# Fitting an antibody to a mixed surface on a glutaredoxin

A surface that mixes greasy side chains, charges and exposed backbone poses an awkward chemical problem: a binder has to bury the nonpolar parts without leaving polar groups stripped of water and unpaired. The target here was such a case, a glutaredoxin family protein from an unclassified Prochlorococcus, and the binder was an antibody Fv.

Target sequence: MAAFSLVLYTRKGCCLCEGLEKKLRELKLNKVTPQLSLRVVDIDHQLTPADVRERYNLEVPVMCIGPSDSLHKLIPLPRVSPRLNGEGLLKWLQKTCLNALESF

Starting Fv: VH: EVQLVESGGGLVQPGGSLRLSCAASGFTLNEYSMHWVRQAPGKGLEWVASITVYLDSTSYADSVKGRFTISADTSKNTAYLQMNSLRAEDTAVYYCAREDDSVDTPHNGFDYWGQGTLVTVSS VL: DIQMTQSPSSLSASVGDRVTITCRASQSSTKLFAWYQQKPGKAPKLLIYSASTLQSGVPSRFSGSRSGTDFTLTISSLQPEDFATYYCQQFNIRTGLWTFGQGTKVEIK

In silico complex, binder last:
Amino acid sequence: MAAFSLVLYTRKGCCLCEGLEKKLRELKLNKVTPQLSLRVVDIDHQLTPADVRERYNLEVPVMCIGPSDSLHKLIPLPRVSPRLNGEGLLKWLQKTCLNALESF
Amino acid sequence: EVQLVESGGGLVQPGGSLRLSCAASGFTLNEYSMHWVRQAPGKGLEWVASITVYLDSTSYADSVKGRFTISADTSKNTAYLQMNSLRAEDTAVYYCAREDDSVDTPHNGFDYWGQGTLVTVSS
Amino acid sequence: DIQMTQSPSSLSASVGDRVTITCRASQSSTKLFAWYQQKPGKAPKLLIYSASTLQSGVPSRFSGSRSGTDFTLTISSLQPEDFATYYCQQFNIRTGLWTFGQGTKVEIK
């Protein structure tokens, strides 16, 4: 089990969301430190709280990090450049997640 | 008006099982994180388990991991704590509590609590 | 593991007194910190969250502060309804664990 989860907030029809999700699923997230697993949340799903939808309505895609065993507190991550992919994106994620956890 | 009502406590022998319920009213369960907190007689508070429904996320204290299961039924607006392999040290009043974790600040406290249900594990 | 040391374990005070209760975290500061009041036979009541933010409906005589790893609950002028046990609470975002202090009983002098 990965120690942390990368939570991606998305919406159907969001091209930037779809592009980022594809890139993330192609990465070896279980091979980085901290070890990451991907969780995707549709902000329009019936169970998603209304205030989460309102908060991220114009912000998706939004990435957050939290402990995989306890996702009720999440730290938002900086926005990623759409130009990053492959190993560049993976290195950016590793640094950004470690910085978020340290700074919190 | 927000209300949480625990039920299902009682006397049970060591090794037995019990299921606690936390019926919520005045809010929709999936909008908040829900927690179980216990208090042994004459002792302090101990966090037991948490659930955040929309994230499909559960967490447990080490003292109960593998024995207790937290769950929720959103159609009944009710959270549950399934307690298996009960031990004498599990004897406590069990509270359910709500936490607002849906805004941009990373932490809210447990803002509403039920009145608790007593679980006694004794031979 | 973050351990919480709450002090004192009990105190006696008179109505009108200024009361201060401290929790010390063994490591790492976190802003994910709360204070609760509990009266005998009742559920806990949230007073302070995020170390220093007053919960809605809680009297302004209650305040919370943080200095490093020390977290303090202050009651500026103790009232008869404030005789209770007080608990601090912390969430460790790196481990996902909640921890309560052992409690401070505030008794009438």

All structures and outcomes came from computation, and none was checked by experiment. Numbering runs sequentially along each chain rather than following an antibody scheme. Binder residues are marked HC (heavy chain) or LC (light chain), and unmarked residues belong to the target.

## 1. HC Y54P/L55W/P106T and LC S29V

In CDR-H2, HC Y54 hydrogen-bonded to Y9 and lay against V41, L47, T48 and P49, while HC L55 touched L71 and made a backbone hydrogen bond to R39. The other two had no steady contacts.

Relative to the starting design, predicted affinity was sharply lowered. No reliable pose emerged. Losing the tyrosine's ring and hydroxyl was a plausible cause, though four edits shared the blame.

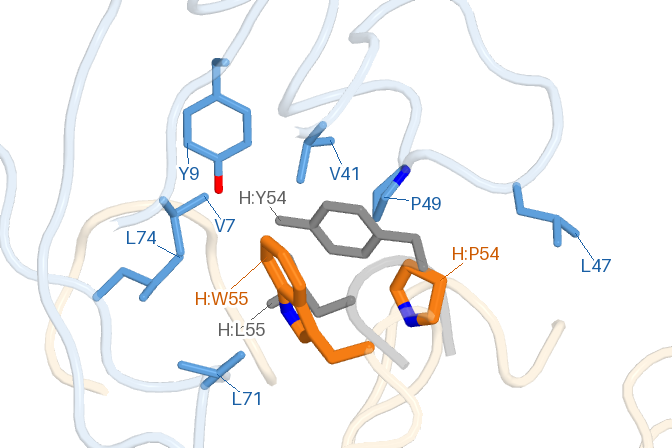
HC L55W and Y54P near target Y9, V41 and L71, with old side chains gray, new ones orange and target residues blue. In every panel, a dashed line is a polar contact in that particular model; a bond that most other predictions lack is treated as absent in the text.

## 2. LC L32H/G96R

LC L32 in CDR-L1 rested on F104, and LC G96 in CDR-L3 grazed P67 and S70.

The model said this pair greatly weakened the interface. It could not place the antibody confidently. Arginine may have crowded a spot suited to glycine, or histidine may have been too polar a partner for F104.

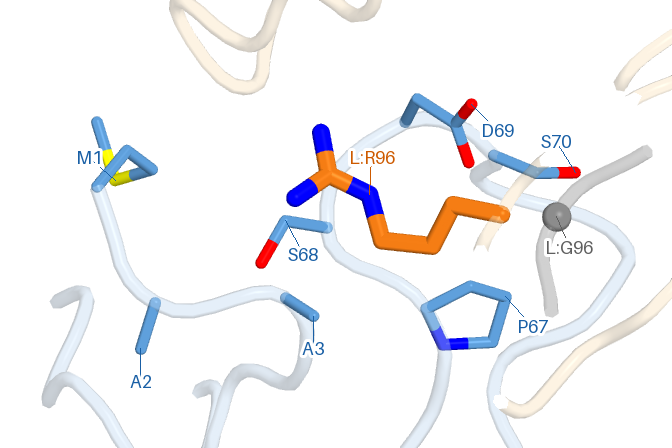
LC G96R beside target P67, S68, D69 and S70.

## 3. HC Y54V and LC F91H

HC Y54 reached Y9 and the patch around V41, while LC F91 in CDR-L3 leaned on H72 and K73.

These edits severely weakened predicted binding. The pose became uncertain, perhaps because both replacements offered less nonpolar surface and valine could not hydrogen-bond to Y9.

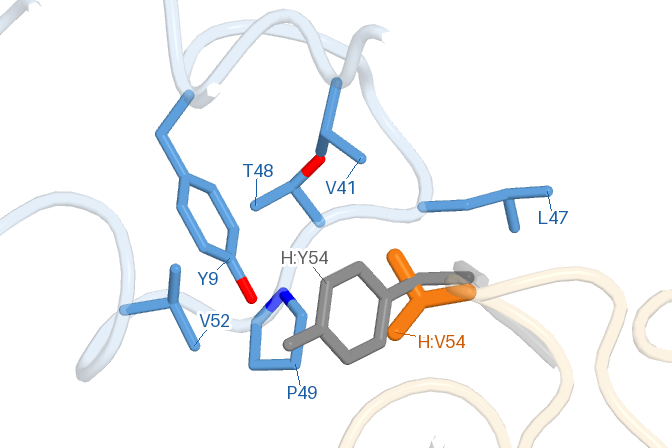
HC Y54V overlaid on the earlier pose, near target Y9, V41 and P49.

## 4. HC L55D/S59T/D101N and LC R94V

HC L55 contacted R39 and L71, HC S59 touched S70, and HC D101 in CDR-H3 brushed H72 and K73. LC R94 hydrogen-bonded to the L101 backbone.

Against the starting design, computed affinity fell steeply. No dependable complex remained. A carboxylate beside L71 would be costly to bury, making HC L55D one suspect.

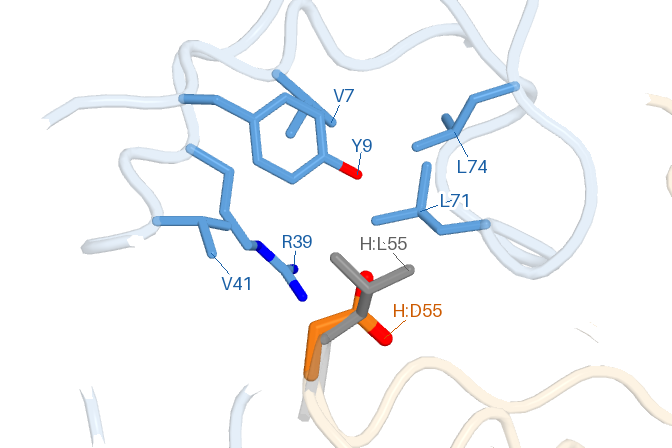
HC L55D overlaid on the earlier pose, near target R39, V41 and L71.

## 5. HC N30S/L55Q/S59H/H107W

HC N30 in CDR-H1 hydrogen-bonded to the L47 backbone, HC L55 sat on L71, HC S59 met S70, and HC H107 only skimmed K73.

The model indicated a much weaker interface. With no trustworthy pose, the cause stayed open: glutamine put polarity beside L71, while histidine and tryptophan added bulk.

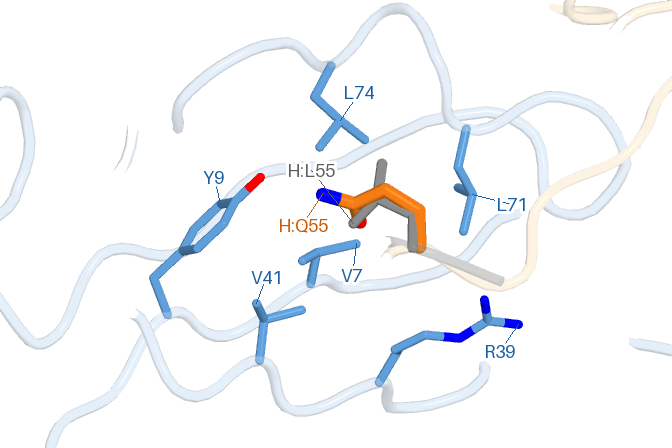
HC L55Q overlaid on the earlier pose, near target R39, V41 and L71.

## 6. HC N108S and LC F91Y

HC N108 made marginal contact with K73, and the LC F91 ring lay against H72 and K73.

The pair strengthened predicted binding and was carried forward. LC Y91 kept the ring contacts and added hydrogen bonds to the side chain and backbone of S70, while HC S108 stayed marginal. LC G96 also bonded to S70 and HC D104 met R55, although HC S102 lost its bond to D51. The new hydroxyl was the likeliest contributor, but was never tested alone.

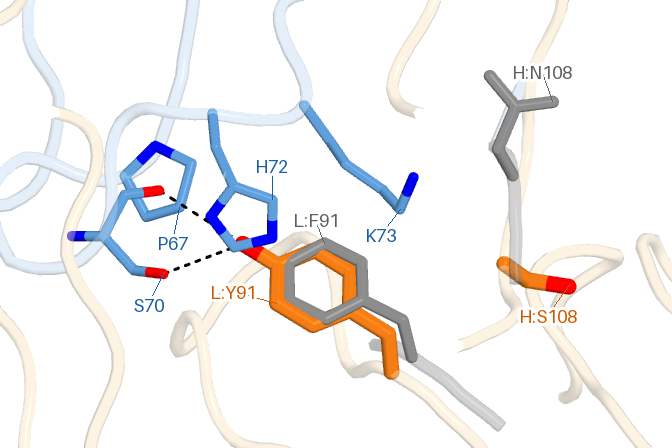
LC F91Y and HC N108S near target S70, H72 and K73.

## 7. HC S57W/S102Y and LC R94F/W98L

HC S57 nestled against L71 and bonded to its backbone, and HC S102 now hydrogen-bonded to R55. LC R94 contacted F4 and the L101 backbone, and LC W98 covered H72 and K73.

Compared with the best design so far, predicted affinity was far lower. No convincing pose appeared. Swapping two hydrogen-bonding serines for aromatics while shrinking the tryptophan probably spoiled the fit.

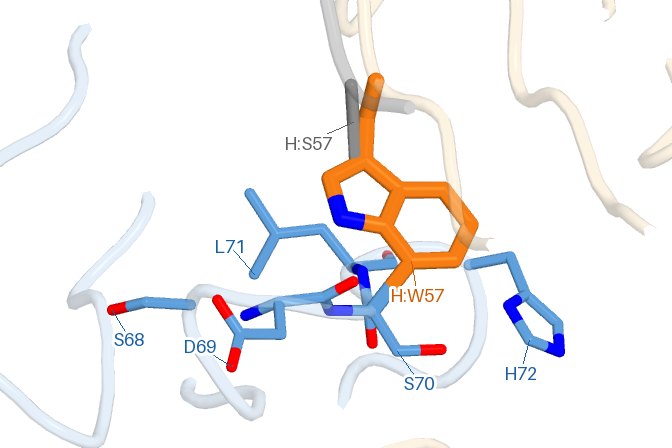
HC S57W beside target S70, L71 and H72.

## 8. HC N30S/P106F

HC N30 touched L47 and bonded to its backbone. HC P106 in CDR-H3 had no lasting contact.

The model said these edits strengthened the interface, and both were kept. HC F106 reached P76 and F104. HC S30 gave up the hydrogen bond, but neighbouring HC E31 gained one to the A50 backbone. Burying more nonpolar surface at F104 plausibly helped, although the CDR-H1 rearrangement could also have contributed.

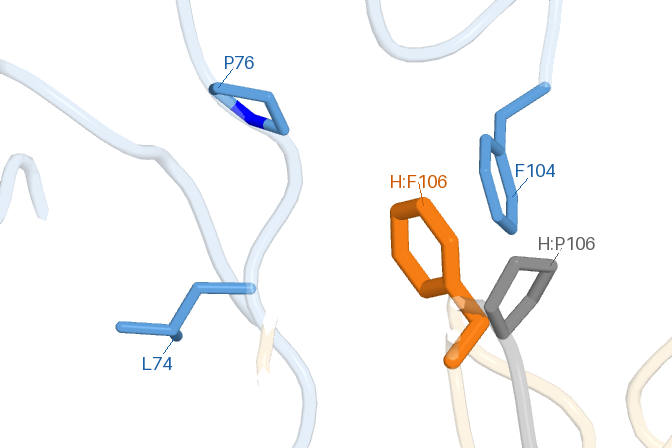
HC P106F near target L74, P76 and F104.

## 9. HC S108R and LC Y91P

HC S108 hardly touched K73. LC Y91 still lay on H72 and K73, though its bonds to S70 were no longer evident.

These edits drastically weakened predicted binding. The model found no secure placement. Proline removed the aromatic contact and arginine brought positive charge near K73, so either could have been responsible.

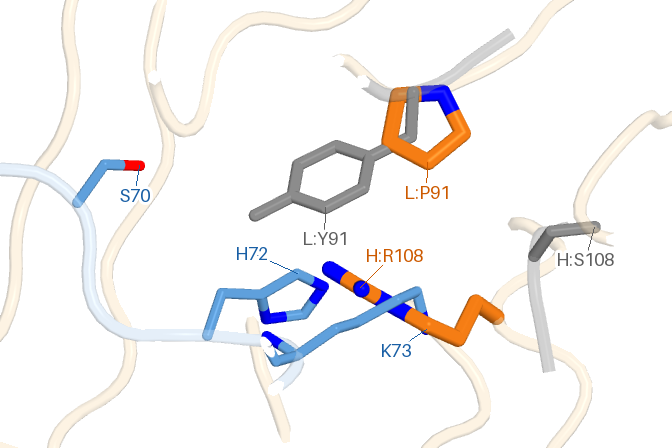
LC Y91P and HC S108R overlaid on the earlier pose, near target S70, H72 and K73.

## 10. LC I93F/G96R

LC I93 fitted against K73, I75 and F104, and the LC G96 backbone hydrogen-bonded to S70.

Next to the best design so far, computed affinity dropped heavily. The pose was unreliable, as with LC G96R in design 2. That suggested little room near S70, although the larger phenylalanine might also have clashed.

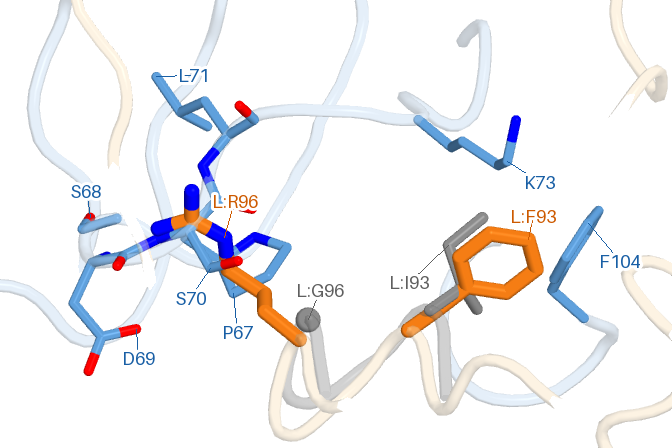
LC I93F and G96R overlaid on the earlier pose, near target S70, K73 and F104.

## 11. HC S59R/D101K

HC S59 touched and hydrogen-bonded to S70, while HC D101 lay at the fringe of H72 and K73.

The model reported a weaker interface. HC R59 formed a salt bridge with D69 and HC K101 touched D51, but the bonds from HC S59 and LC G96 to S70 disappeared, as did HC Y54's packing on Y9. An exposed salt bridge apparently did not repay those losses.

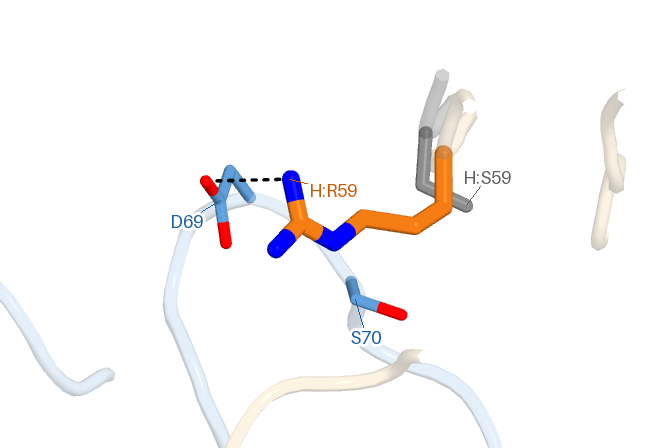
HC S59R beside target D69 and S70.

## 12. HC V103P and LC T30S/F33L/R94F

HC V103 rested on the helix bearing V52, R55 and Y56. LC T30 grazed F104, LC F33 had no steady contact, and LC R94 bonded to the backbones of L101 and F104.

The set weakened predicted binding. HC P103 lost Y56, LC S30 met F104, and LC F94 lay on F4 and L101 without hydrogen bonds. Leaving those backbone groups unpaired may have been costly, though several contacts elsewhere also vanished.

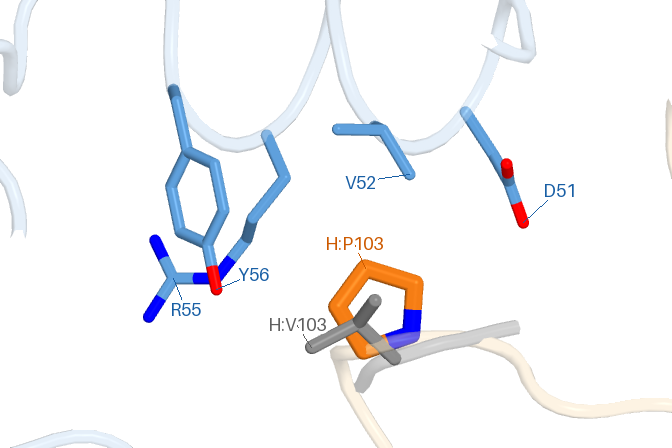
HC V103P against target V52, R55 and Y56.

## 13. HC D101N/T105I and LC K31R/F33L

HC D101 lightly touched H72 and K73. The other three had no regular target partner.

Relative to the best design so far, predicted affinity was raised, and all four edits were carried forward. HC I105 and LC R94 gained packing on F104, HC N101 hovered near P49, D51 and V52, and both edited LC residues stayed out of contact. The gain came despite HC D104 losing a salt bridge to R55. Better burial of F104 was a reasonable explanation, as was removing an acid near D51.

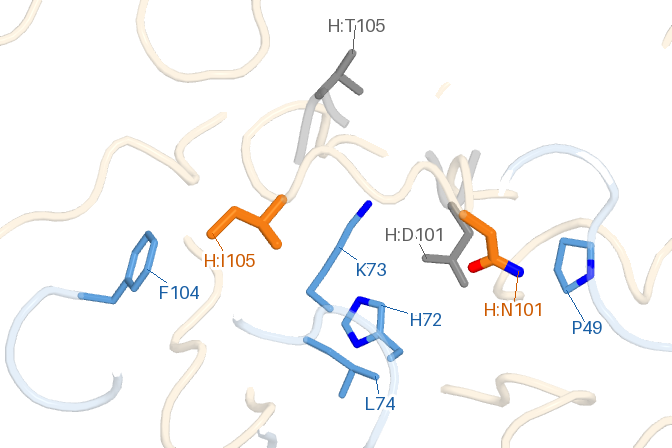
HC D101N and T105I near target P49, K73 and F104.

## 14. HC S57M and LC Y91F

HC S57 touched L71 and bonded to its backbone, and LC Y91 covered H72 and K73.

The model said the interface became far weaker. No confident pose survived. Since LC F91 had been compatible with the starting pose, suspicion fell mainly on methionine, which is longer than serine and lacks its hydroxyl.

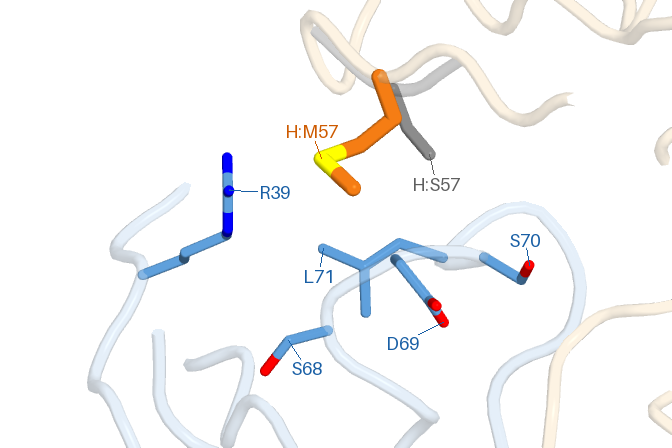
HC S57M near target R39, S70 and L71.

## 15. HC L55D/F106P

HC L55 contacted L71 and bonded through its backbone to R39, while HC F106 sat on F104.

The pair greatly weakened predicted binding, leaving no credible pose. Earlier designs had docked with HC P106, so the aspartate, a poor neighbour for L71, looked the likelier cause of so large a loss.

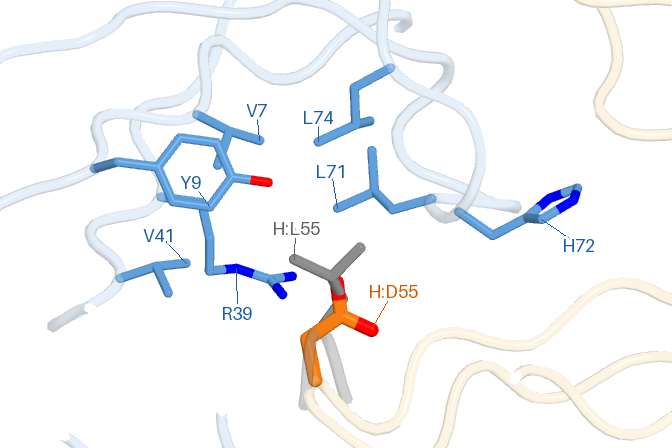
HC L55D overlaid on the earlier pose, near target V41, L71 and L74.

## 16. HC D56E/V103D

HC D56 in CDR-H2 just reached R39, and HC V103 lay against V52, R55 and Y56.

Computed affinity was neither appreciably raised nor lowered, and the edits were not kept. HC E56 stayed peripheral, HC D103 traded the packing for a backbone hydrogen bond to R55, and HC L55 picked up L74. These changes may have balanced out.

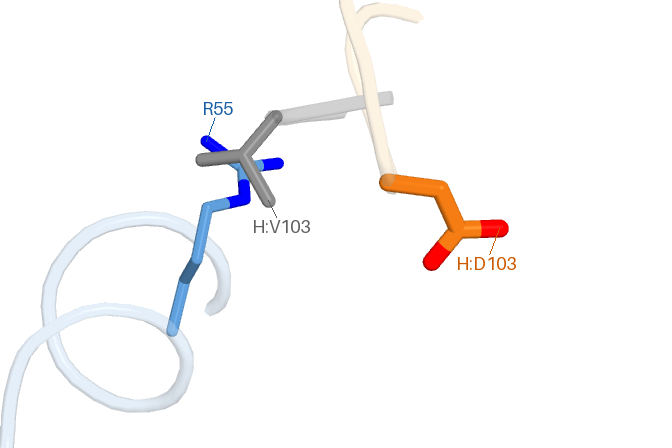
HC V103D beside target R55, with the old binder overlaid on the new pose.

## 17. HC S33T/D56E

HC S33 in CDR-H1 made only glancing contact with H72, as HC D56 did with R39.

The model said the interface stayed about as strong, so design 13 remained the best design so far. HC T33 settled against H72 and HC E56 still scarcely met R39. One extra methyl probably buried too little to matter.

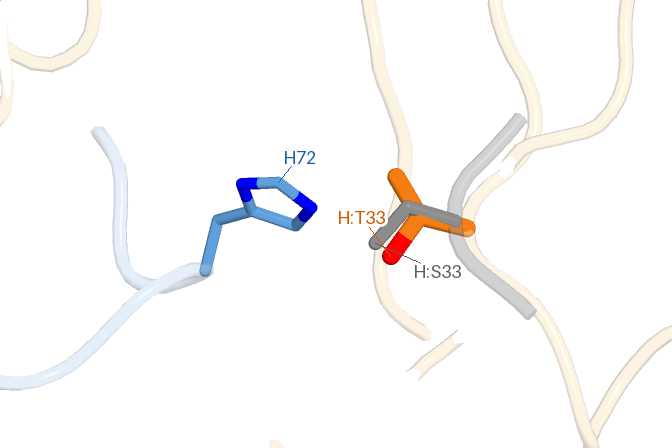
HC S33T beside target H72.

## 18. HC S59I/D104I/I105T/H107R

HC S59 hydrogen-bonded to S70, HC D104 brushed K73, HC I105 touched F104, and the HC H107 backbone bonded to K73.

These edits weakened predicted binding. HC I104 met R55 and HC R107 kept the backbone bond, but HC T105 lost F104. HC I59 could not hydrogen-bond to S70, and that residue's bond from LC G96 shifted to LC T95. The losses at S70 and F104 seemed to outweigh the new contacts.

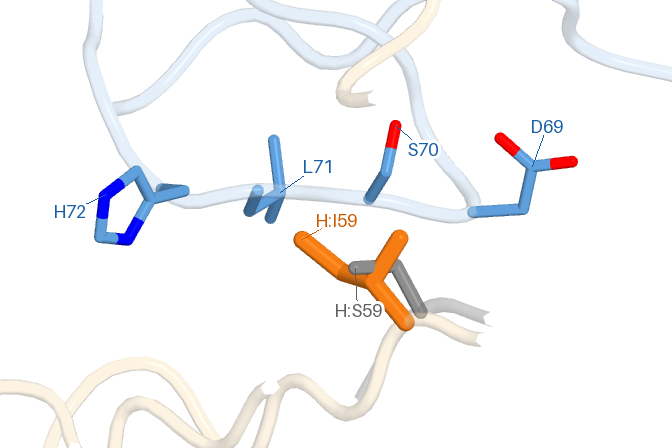
HC S59I near target D69, S70 and L71.

## What this target wants

Design 13 was the best overall, with a confident pose and far stronger predicted binding than the start. It carried HC N30S/D101N/T105I/P106F/N108S and LC K31R/F33L/F91Y.

Final Fv: VH: EVQLVESGGGLVQPGGSLRLSCAASGFTLSEYSMHWVRQAPGKGLEWVASITVYLDSTSYADSVKGRFTISADTSKNTAYLQMNSLRAEDTAVYYCAREDNSVDIFHSGFDYWGQGTLVTVSS VL: DIQMTQSPSSLSASVGDRVTITCRASQSSTRLLAWYQQKPGKAPKLLIYSASTLQSGVPSRFSGSRSGTDFTLTISSLQPEDFATYYCQQYNIRTGLWTFGQGTKVEIK

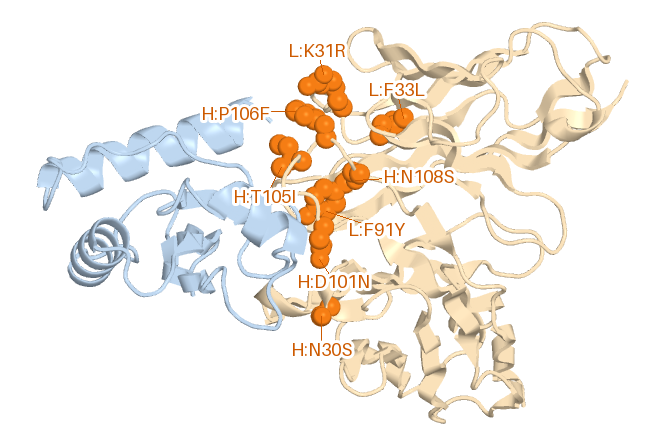
The final complex, with the target pale blue, the binder pale orange and side chains differing from the start as orange spheres.

Because edits always came in groups, single-position preferences were inferences. The predictions favored a tyrosine at HC 54 for Y9, V41 and P49, and a leucine at HC 55 for L71. Along the S70 to K73 loop, they favored small residues making hydrogen bonds (HC S57, HC S59 and LC G96), aromatics over H72 (LC Y91 and W98), and HC E99 paired with K73.

Around F104, they favored nonpolar cover from HC I105, HC F106 and LC I93, with LC R94 bonding to the target's backbone. HC 33, 56 and 103 tolerated some variation.

The changes to avoid, by these predictions, were polar or charged residues at HC 55, bulk at HC 57, HC 59 or LC 96, and loss of the ring at HC 54 or LC 91. Snug packing and satisfied backbone groups appeared to count for more than additional salt bridges.